Designing a minibinder against a Saccharopolyspora ricin B lectin domain-containing protein

Target sequence: MSSLRKLSRWTLAALGALCLSGSGALPLAAADPAARETALHNVADDGCLYSSDGYGVALTQCDSSSPSQNWSREYLSDAELLRVNGTNNCLGQVNGPDVRLSPCDSHDRTQQWRVEPADSGNLIRHPATDSCLGNLGQERVQLFRCDPSNPAQQWTLN

Starting binder sequence: NTEFFKQLNIDQLDALLDAIAEALQGGKFLSPEKRAELEKMTSEAWNVWNAKKQEERARQRRRQ

In silico complex, binder last:
Amino acid sequence: MSSLRKLSRWTLAALGALCLSGSGALPLAAADPAARETALHNVADDGCLYSSDGYGVALTQCDSSSPSQNWSREYLSDAELLRVNGTNNCLGQVNGPDVRLSPCDSHDRTQQWRVEPADSGNLIRHPATDSCLGNLGQERVQLFRCDPSNPAQQWTLN
Amino acid sequence: NTEFFKQLNIDQLDALLDAIAEALQGGKFLSPEKRAELEKMTSEAWNVWNAKKQEERARQRRRQ
Repeated sequence: MSSLRKLSRWTLAALGALCLSGSGALPLAAADPAARETALHNVADDGCLYSSDGYGVALTQCDSSSPSQNWSREYLSDAELLRVNGTNNCLGQVNGPDVRLSPCDSHDRTQQWRVEPADSGNLIRHPATDSCLGNLGQERVQLFRCDPSNPAQQWTLN
Repeated sequence: NTEFFKQLNIDQLDALLDAIAEALQGGKFLSPEKRAELEKMTSEAWNVWNAKKQEERARQRRRQ
């Protein structure tokens, strides 16, 4: 079984670009500078945050080709959403210190985050509970009391 | 037990939550049952910790 069946998708993208004359839908789709694709690398063990089955999130070995590890940062006026890129699934706090995915809603404070400098990376702060995303070990994550010196709570974004 | 955690102040809950997290992070040899027990303790202690923090924020706003 080969990937030759997917070659037609490139021709559709090229034809879509050729249909723009005068007023462009492509510039609007391509011109969202507030959204940025990124991986979320944990400093403590070099794991990456990923979308698992059942609206879960966890850490796994980093793989830049994996769509489940590709997030979009969507900037709000005083926070940001962390969306699994290309989906309607956003990271949010649930039931105490737990995090999981739910339908994206920019007005839901449980889905609002702030990325802040820390010692070797960035904190991913949850302002509503004033807690920070961190590595719990064994590929798990949760919210913790923020500690910018703790590598388990430090993330590199790229 | 949630009643026990309510007797602790924020600093004591911080230390408890840090100790449980360290045990979970270093616990390659934890049984599934013990891991589940520690995760339940985390959830209960965290909820009490968060409630105390929100009460302190509200108290501070009233002083201003």

The site on this ricin B lectin domain-containing protein combined strands and loops, which the 64-residue binder met with its second and third helices. From helix 2, D14 and D18 formed salt bridges with target R145, while A21, L24 and Q25 covered a patch around target L136 and F144. From helix 3, W46 and W49 lay against the surface, E39 paired with target R140, and K53 with target D130. Throughout, residues numbered 96 or higher are the target's.

All structures and outcomes were computed rather than measured, so every statement about binding is a prediction. Each design was built on the current lead, initially the starting binder, and compared with it.

1. L24M changed a helix 2 leucine resting on target L136, and N47Y a helix 3 asparagine that grazed G96. The pair was predicted to be harmful. The binder could not be placed reliably, so no new contacts were available to show which mutation mattered.

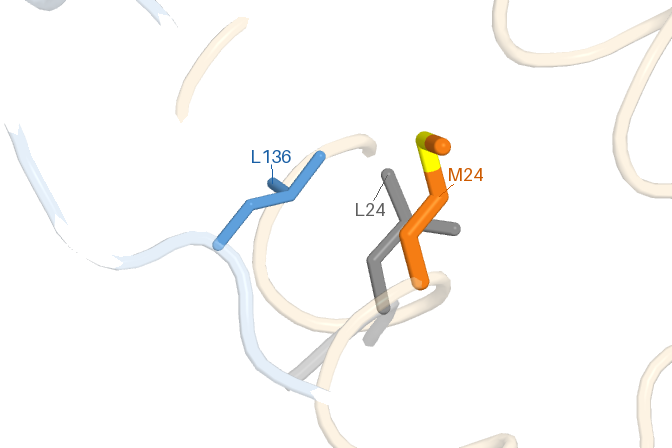
L24M beside target L136, with the old side chain in gray, the new one in orange and the target in blue. Dashes in these pictures mark polar contacts in a single prediction; the text counts only contacts that most of the models share.

2. L24A shortened the same leucine, while R35Q replaced a helix 3 arginine lying against target Q138, near the like charge of R140. The modelled interface deteriorated, and the binder's position became uncertain. Losing nonpolar contact with L136 may have outweighed any relief from charge repulsion.

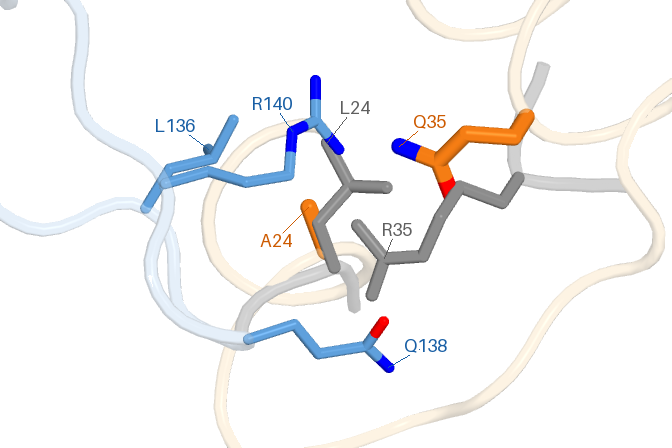
R35Q and L24A with target L136, Q138 and R140.

3. Q25I replaced a helix 2 glutamine that touched target L136 and hydrogen-bonded to the N135 backbone. R57N shortened a helix 3 arginine skimming P127 through D130. Together they were predicted to diminish binding, and no dependable arrangement emerged. Isoleucine's side chain cannot form hydrogen bonds, but either mutation could have been responsible.

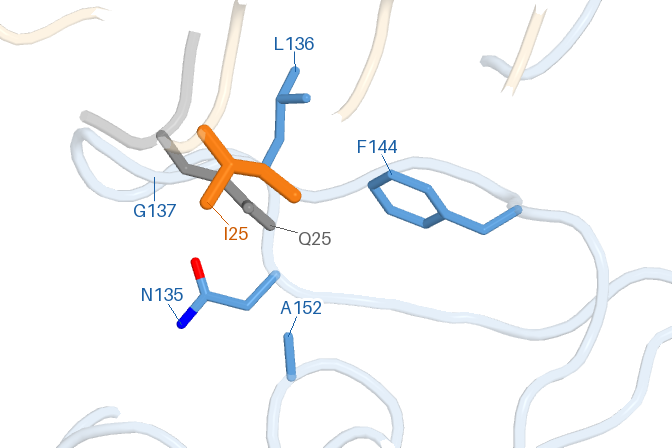
Q25I among target N135, L136, G137, F144 and A152.

4. K53Y removed the helix 3 lysine that held target D130 by a salt bridge and a backbone hydrogen bond, and R57M replaced the lightly engaged arginine nearby. The combination was predicted to be harmless, though no better, and was not kept. Y53 leaned on D130 and hydrogen-bonded to it, while M57 found no lasting partner. Binder W46 and N50 gained hydrogen bonds to the backbones of L143 and T129, respectively, but A21 lost F144. Gains and losses apparently balanced.

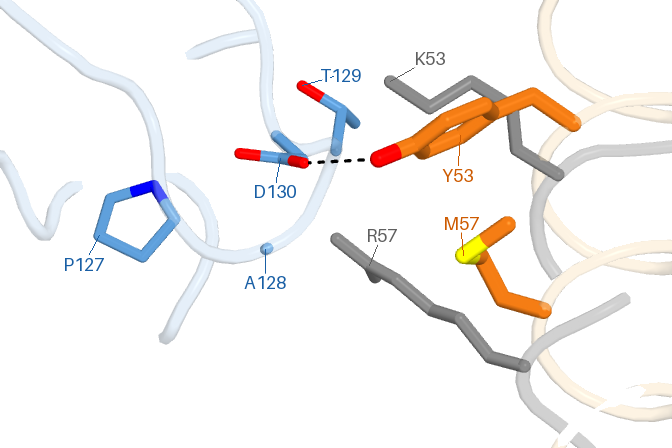
K53Y and R57M along target P127 through D130.

5. E39N and K53D altered the helix 3 residues salt-bridged to target R140 and D130. Predicted binding fell sharply, leaving no trustworthy pose. A likely reason was that both charge pairs were removed and a negative side chain was introduced opposite D130.

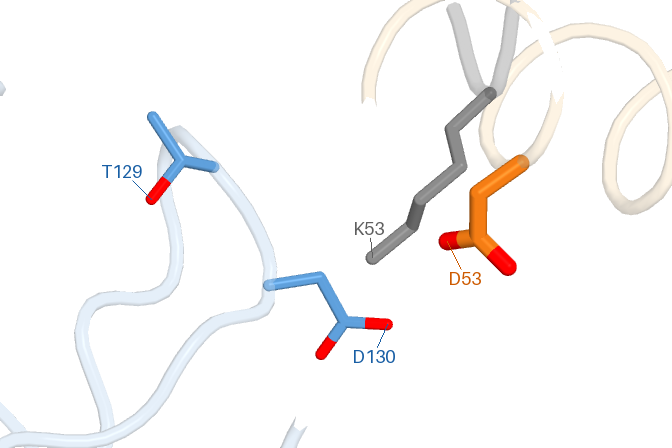
K53D near target T129 and D130.

6. W46S replaced the helix 3 tryptophan nestled among target G96, P97, T129 and L143, while Q54Y changed a glutamine brushing A128 and T129. The modelled interface deteriorated greatly, with no clear placement of the binder. Serine was probably too small and polar to cover that patch, although Q54Y may have contributed.

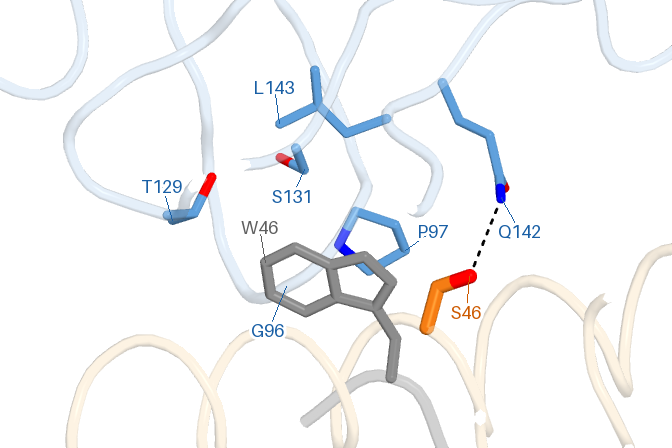
W46S with target G96, P97, T129, S131, Q142 and L143.

7. R35H changed the arginine beside target Q138, and W46N the tryptophan against P97 and L143. This design was predicted to be very harmful, and its contacts could not be established. Like the previous design, it suggested that a small polar residue could not stand in for the aromatic ring at position 46.

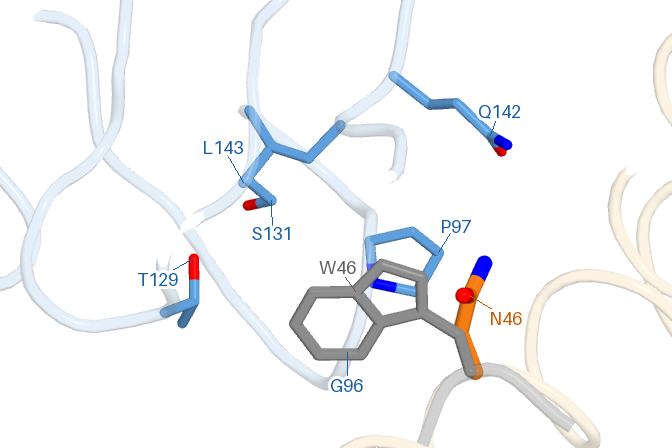
W46N with target G96, P97, T129, S131, Q142 and L143.

8. W46F put a smaller ring against target G96, P97, T129 and L143, and E55Q neutralized a helix 3 residue without a stable target contact. The modelled interface improved, and this design became the current lead. F46 kept the tryptophan's partners and added S131. Phenylalanine plausibly fitted more snugly, though its effect was not separated from that of E55Q.

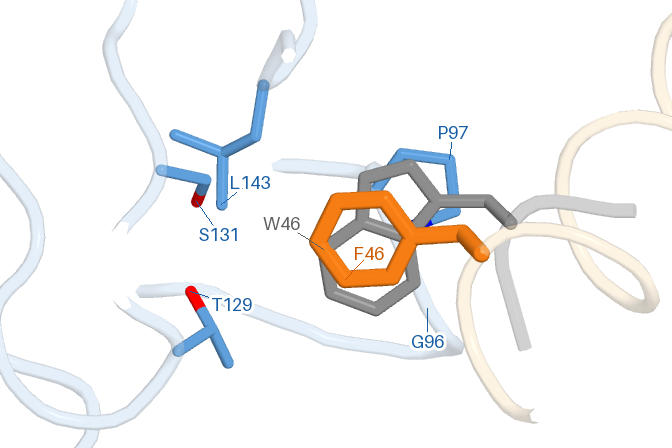
W46F among target G96, P97, T129, S131 and L143.

9. D14Q removed a helix 2 charge paired with target R145, and N47Y enlarged the asparagine at the edge of G96. The mutations were predicted to diminish binding. Q14 still lay against R145 but made no salt bridge, and Y47 held no consistent contact. The missing charge pair was the likelier cause.

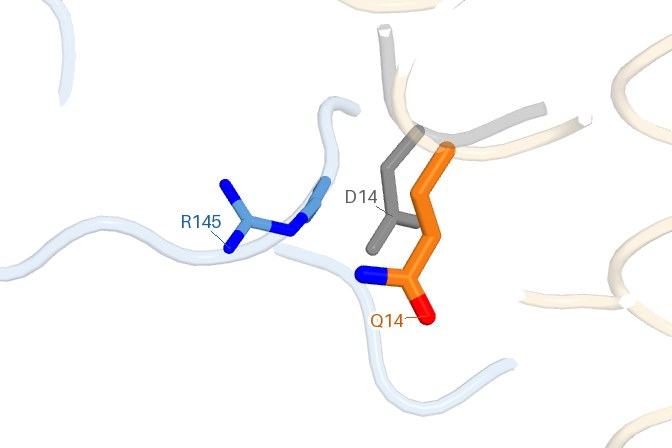
D14Q beside target R145.

10. L24W enlarged the leucine on target L136, while W49D replaced a helix 3 tryptophan lying across S131 and R145. A large loss of binding was predicted, and the complex had no reliable geometry. Crowding at position 24, loss of the broad ring at position 49, or both could have accounted for it.

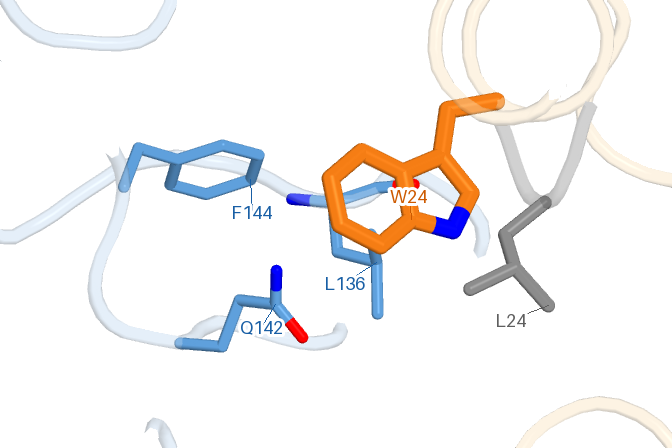
L24W laid onto the earlier design's pose, with target L136, Q142 and F144.

11. Q25H alone replaced the glutamine that touched target L136 and hydrogen-bonded to the N135 backbone. It was predicted to be harmful. Histidine contacted L136 and G137 but lacked the hydrogen bond, suggesting that packing could not replace the reach and geometry of glutamine's amide.

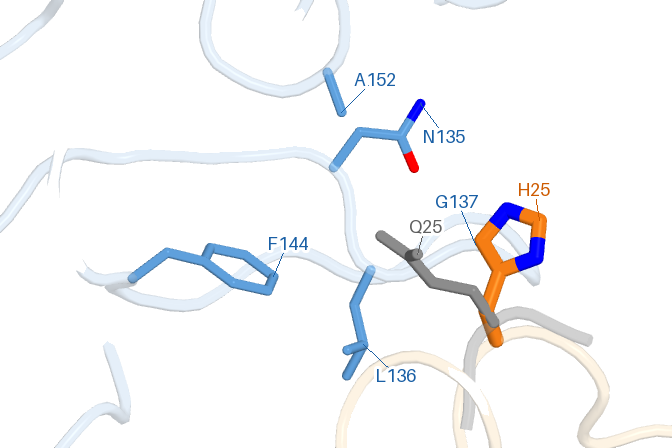
Q25H among target N135, L136, G137, F144 and A152.

12. R57N alone shortened an arginine that, in the current lead, formed a salt bridge with target D130. The modelled interface deteriorated. N57 made no persistent contact, presumably because it was too short to reach D130 and had no charge to attract it.

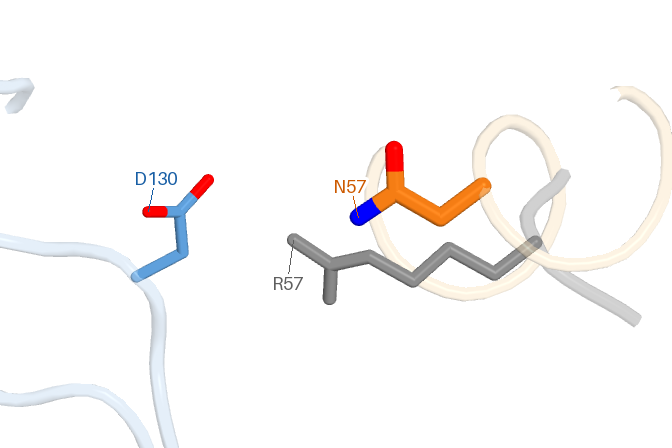
R57N near target D130.

13. N50D gave a negative charge to the helix 3 residue resting on target T129. The mutation was predicted to be helpful and joined W46F and E55Q in the current lead. D50 rested on T129 just as asparagine had, so the contacts did not explain the gain.

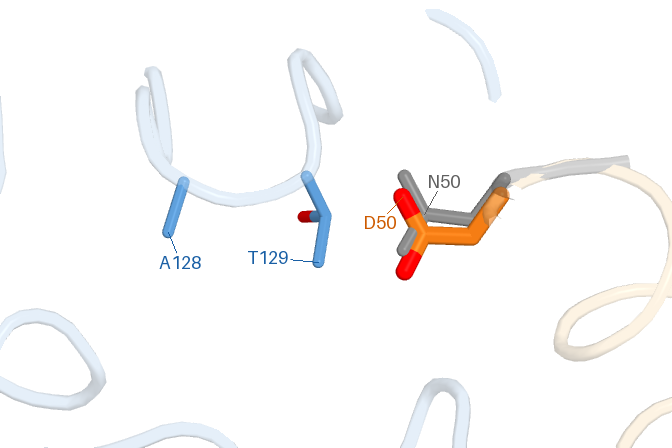
N50D beside target A128 and T129.

14. F46W restored tryptophan where phenylalanine met target G96, P97, T129, S131 and L143. R57K changed an arginine that now only skirted A128 through D130. Predicted binding dropped steeply. W46 lacked the S131 contact, and K57 did not stay in touch with the target. This fitted a preference for phenylalanine, although R57K may have shared the cost.

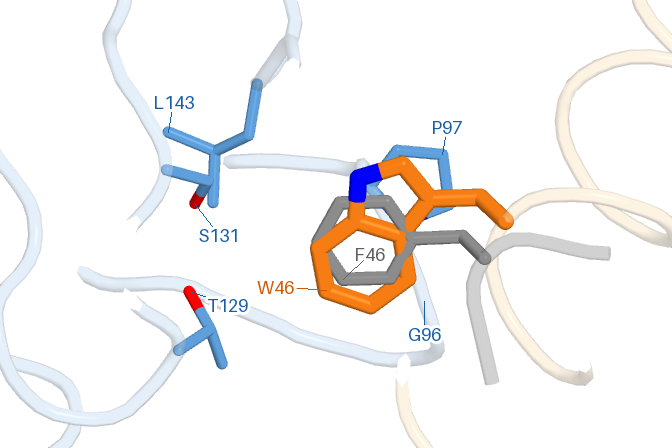
F46W among target G96, P97, T129, S131 and L143.

15. D14F exchanged the aspartate paired with target R145 for a nonpolar ring. The modelled interface deteriorated severely. F14 lay against R145 without a salt bridge, and farther away binder W49 lost S131 and K53 lost its salt bridge with D130. The charge at position 14 therefore seemed to help seat the whole binder.

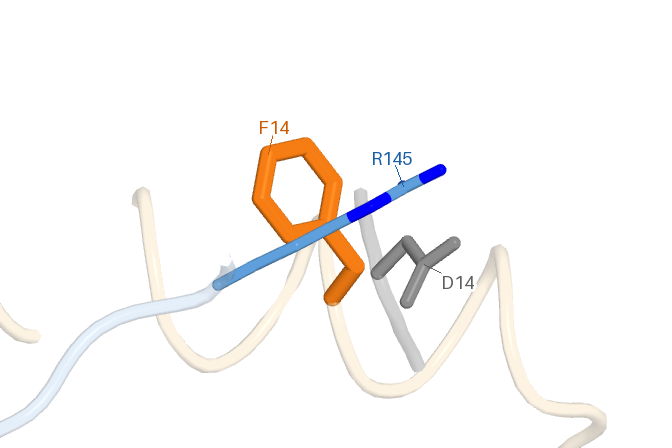
D14F beside target R145.

16. Q25D shortened and charged the residue bonded to the target N135 backbone, while F46Y added a hydroxyl to the ring against P97 and L143. The pair was predicted to diminish binding greatly, and the pose was left unresolved. Charged aspartate cannot donate a side-chain hydrogen bond, and the hydroxyl may have fitted poorly, but neither effect was isolated.

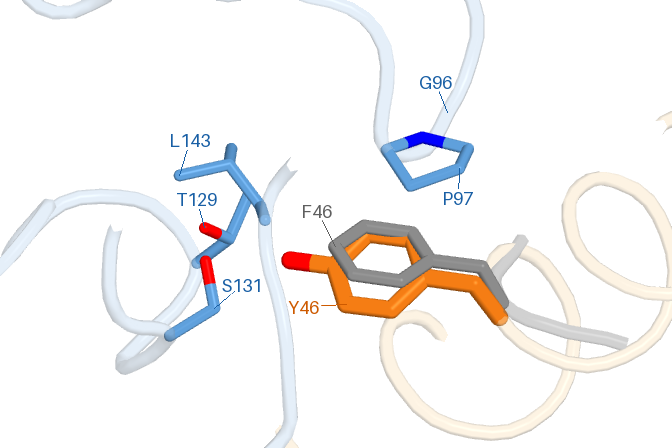
F46Y laid onto the earlier design's pose, with target G96, P97, T129, S131 and L143.

17. R35F replaced an arginine that by then had only glancing contact with target Q138. Predicted binding was essentially unchanged, and the current lead stood. F35 settled against L136 and Q138, but this extra contact apparently offered no net benefit.

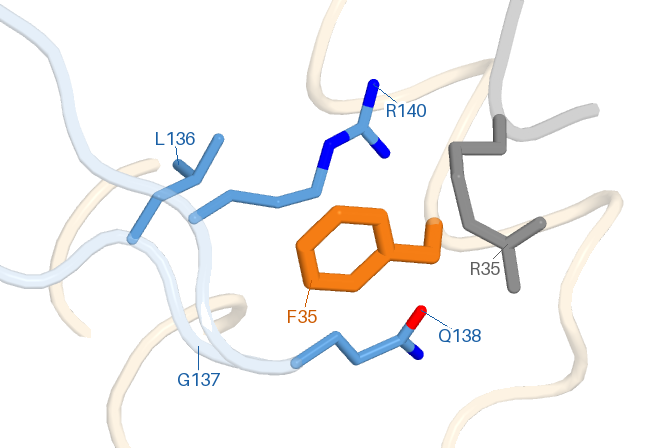
R35F with target L136, G137, Q138 and R140.

18. T42Y enlarged a helix 3 threonine that scarcely reached target P97 and Q142, and N47D charged the asparagine bordering G96. The mutations were predicted to boost binding greatly, and both were kept. Y42 lay against F144 and hydrogen-bonded to the R145 backbone. D47 remained marginal, and binder K53 lost a hydrogen bond to the T129 backbone. Tyrosine's combination of ring and hydroxyl offered the likeliest explanation, though N47D could also have contributed.

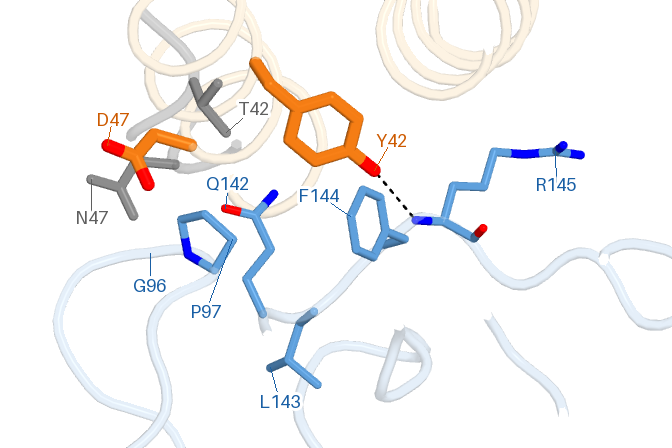
T42Y and N47D with target G96, P97 and Q142 through R145.

The best design overall was design 18, carrying T42Y, W46F, N47D, N50D and E55Q. Its interface was modelled with confidence, and it was predicted to bind far better than the starting binder.

Final sequence: NTEFFKQLNIDQLDALLDAIAEALQGGKFLSPEKRAELEKMYSEAFDVWDAKKQQERARQRRRQ

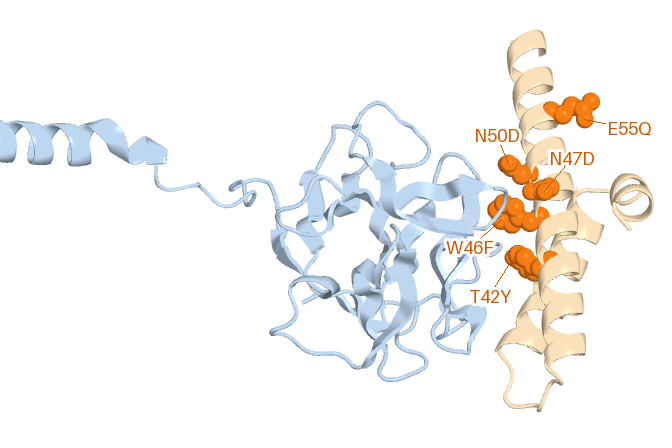
The final complex, with the target in pale blue, the binder in pale orange and side chains that differ from the start as orange spheres.

The predictions favored a binder with an aromatic center on helix 3: tyrosine at 42 for target F144 and the R145 backbone, phenylalanine at 46 for G96, P97, S131 and L143, and tryptophan at 49 for S131 and R145. Around it they favored complementary charges, with D14 and D18 facing target R145, E39 facing R140, and K53 and R57 near D130, although tyrosine and methionine together were tolerated at those last positions. Leucine at 24 against L136, glutamine at 25 for the N135 backbone and aspartate at 50 against T129 completed the preferred pattern.

The clearest changes to avoid, judging by predictions for single mutations, were phenylalanine at 14, histidine at 25 and asparagine at 57. Paired mutations also argued, less directly, against small polar residues or tyrosine at 46, against replacing L24 or W49, and against neutralizing E39 while making position 53 acidic.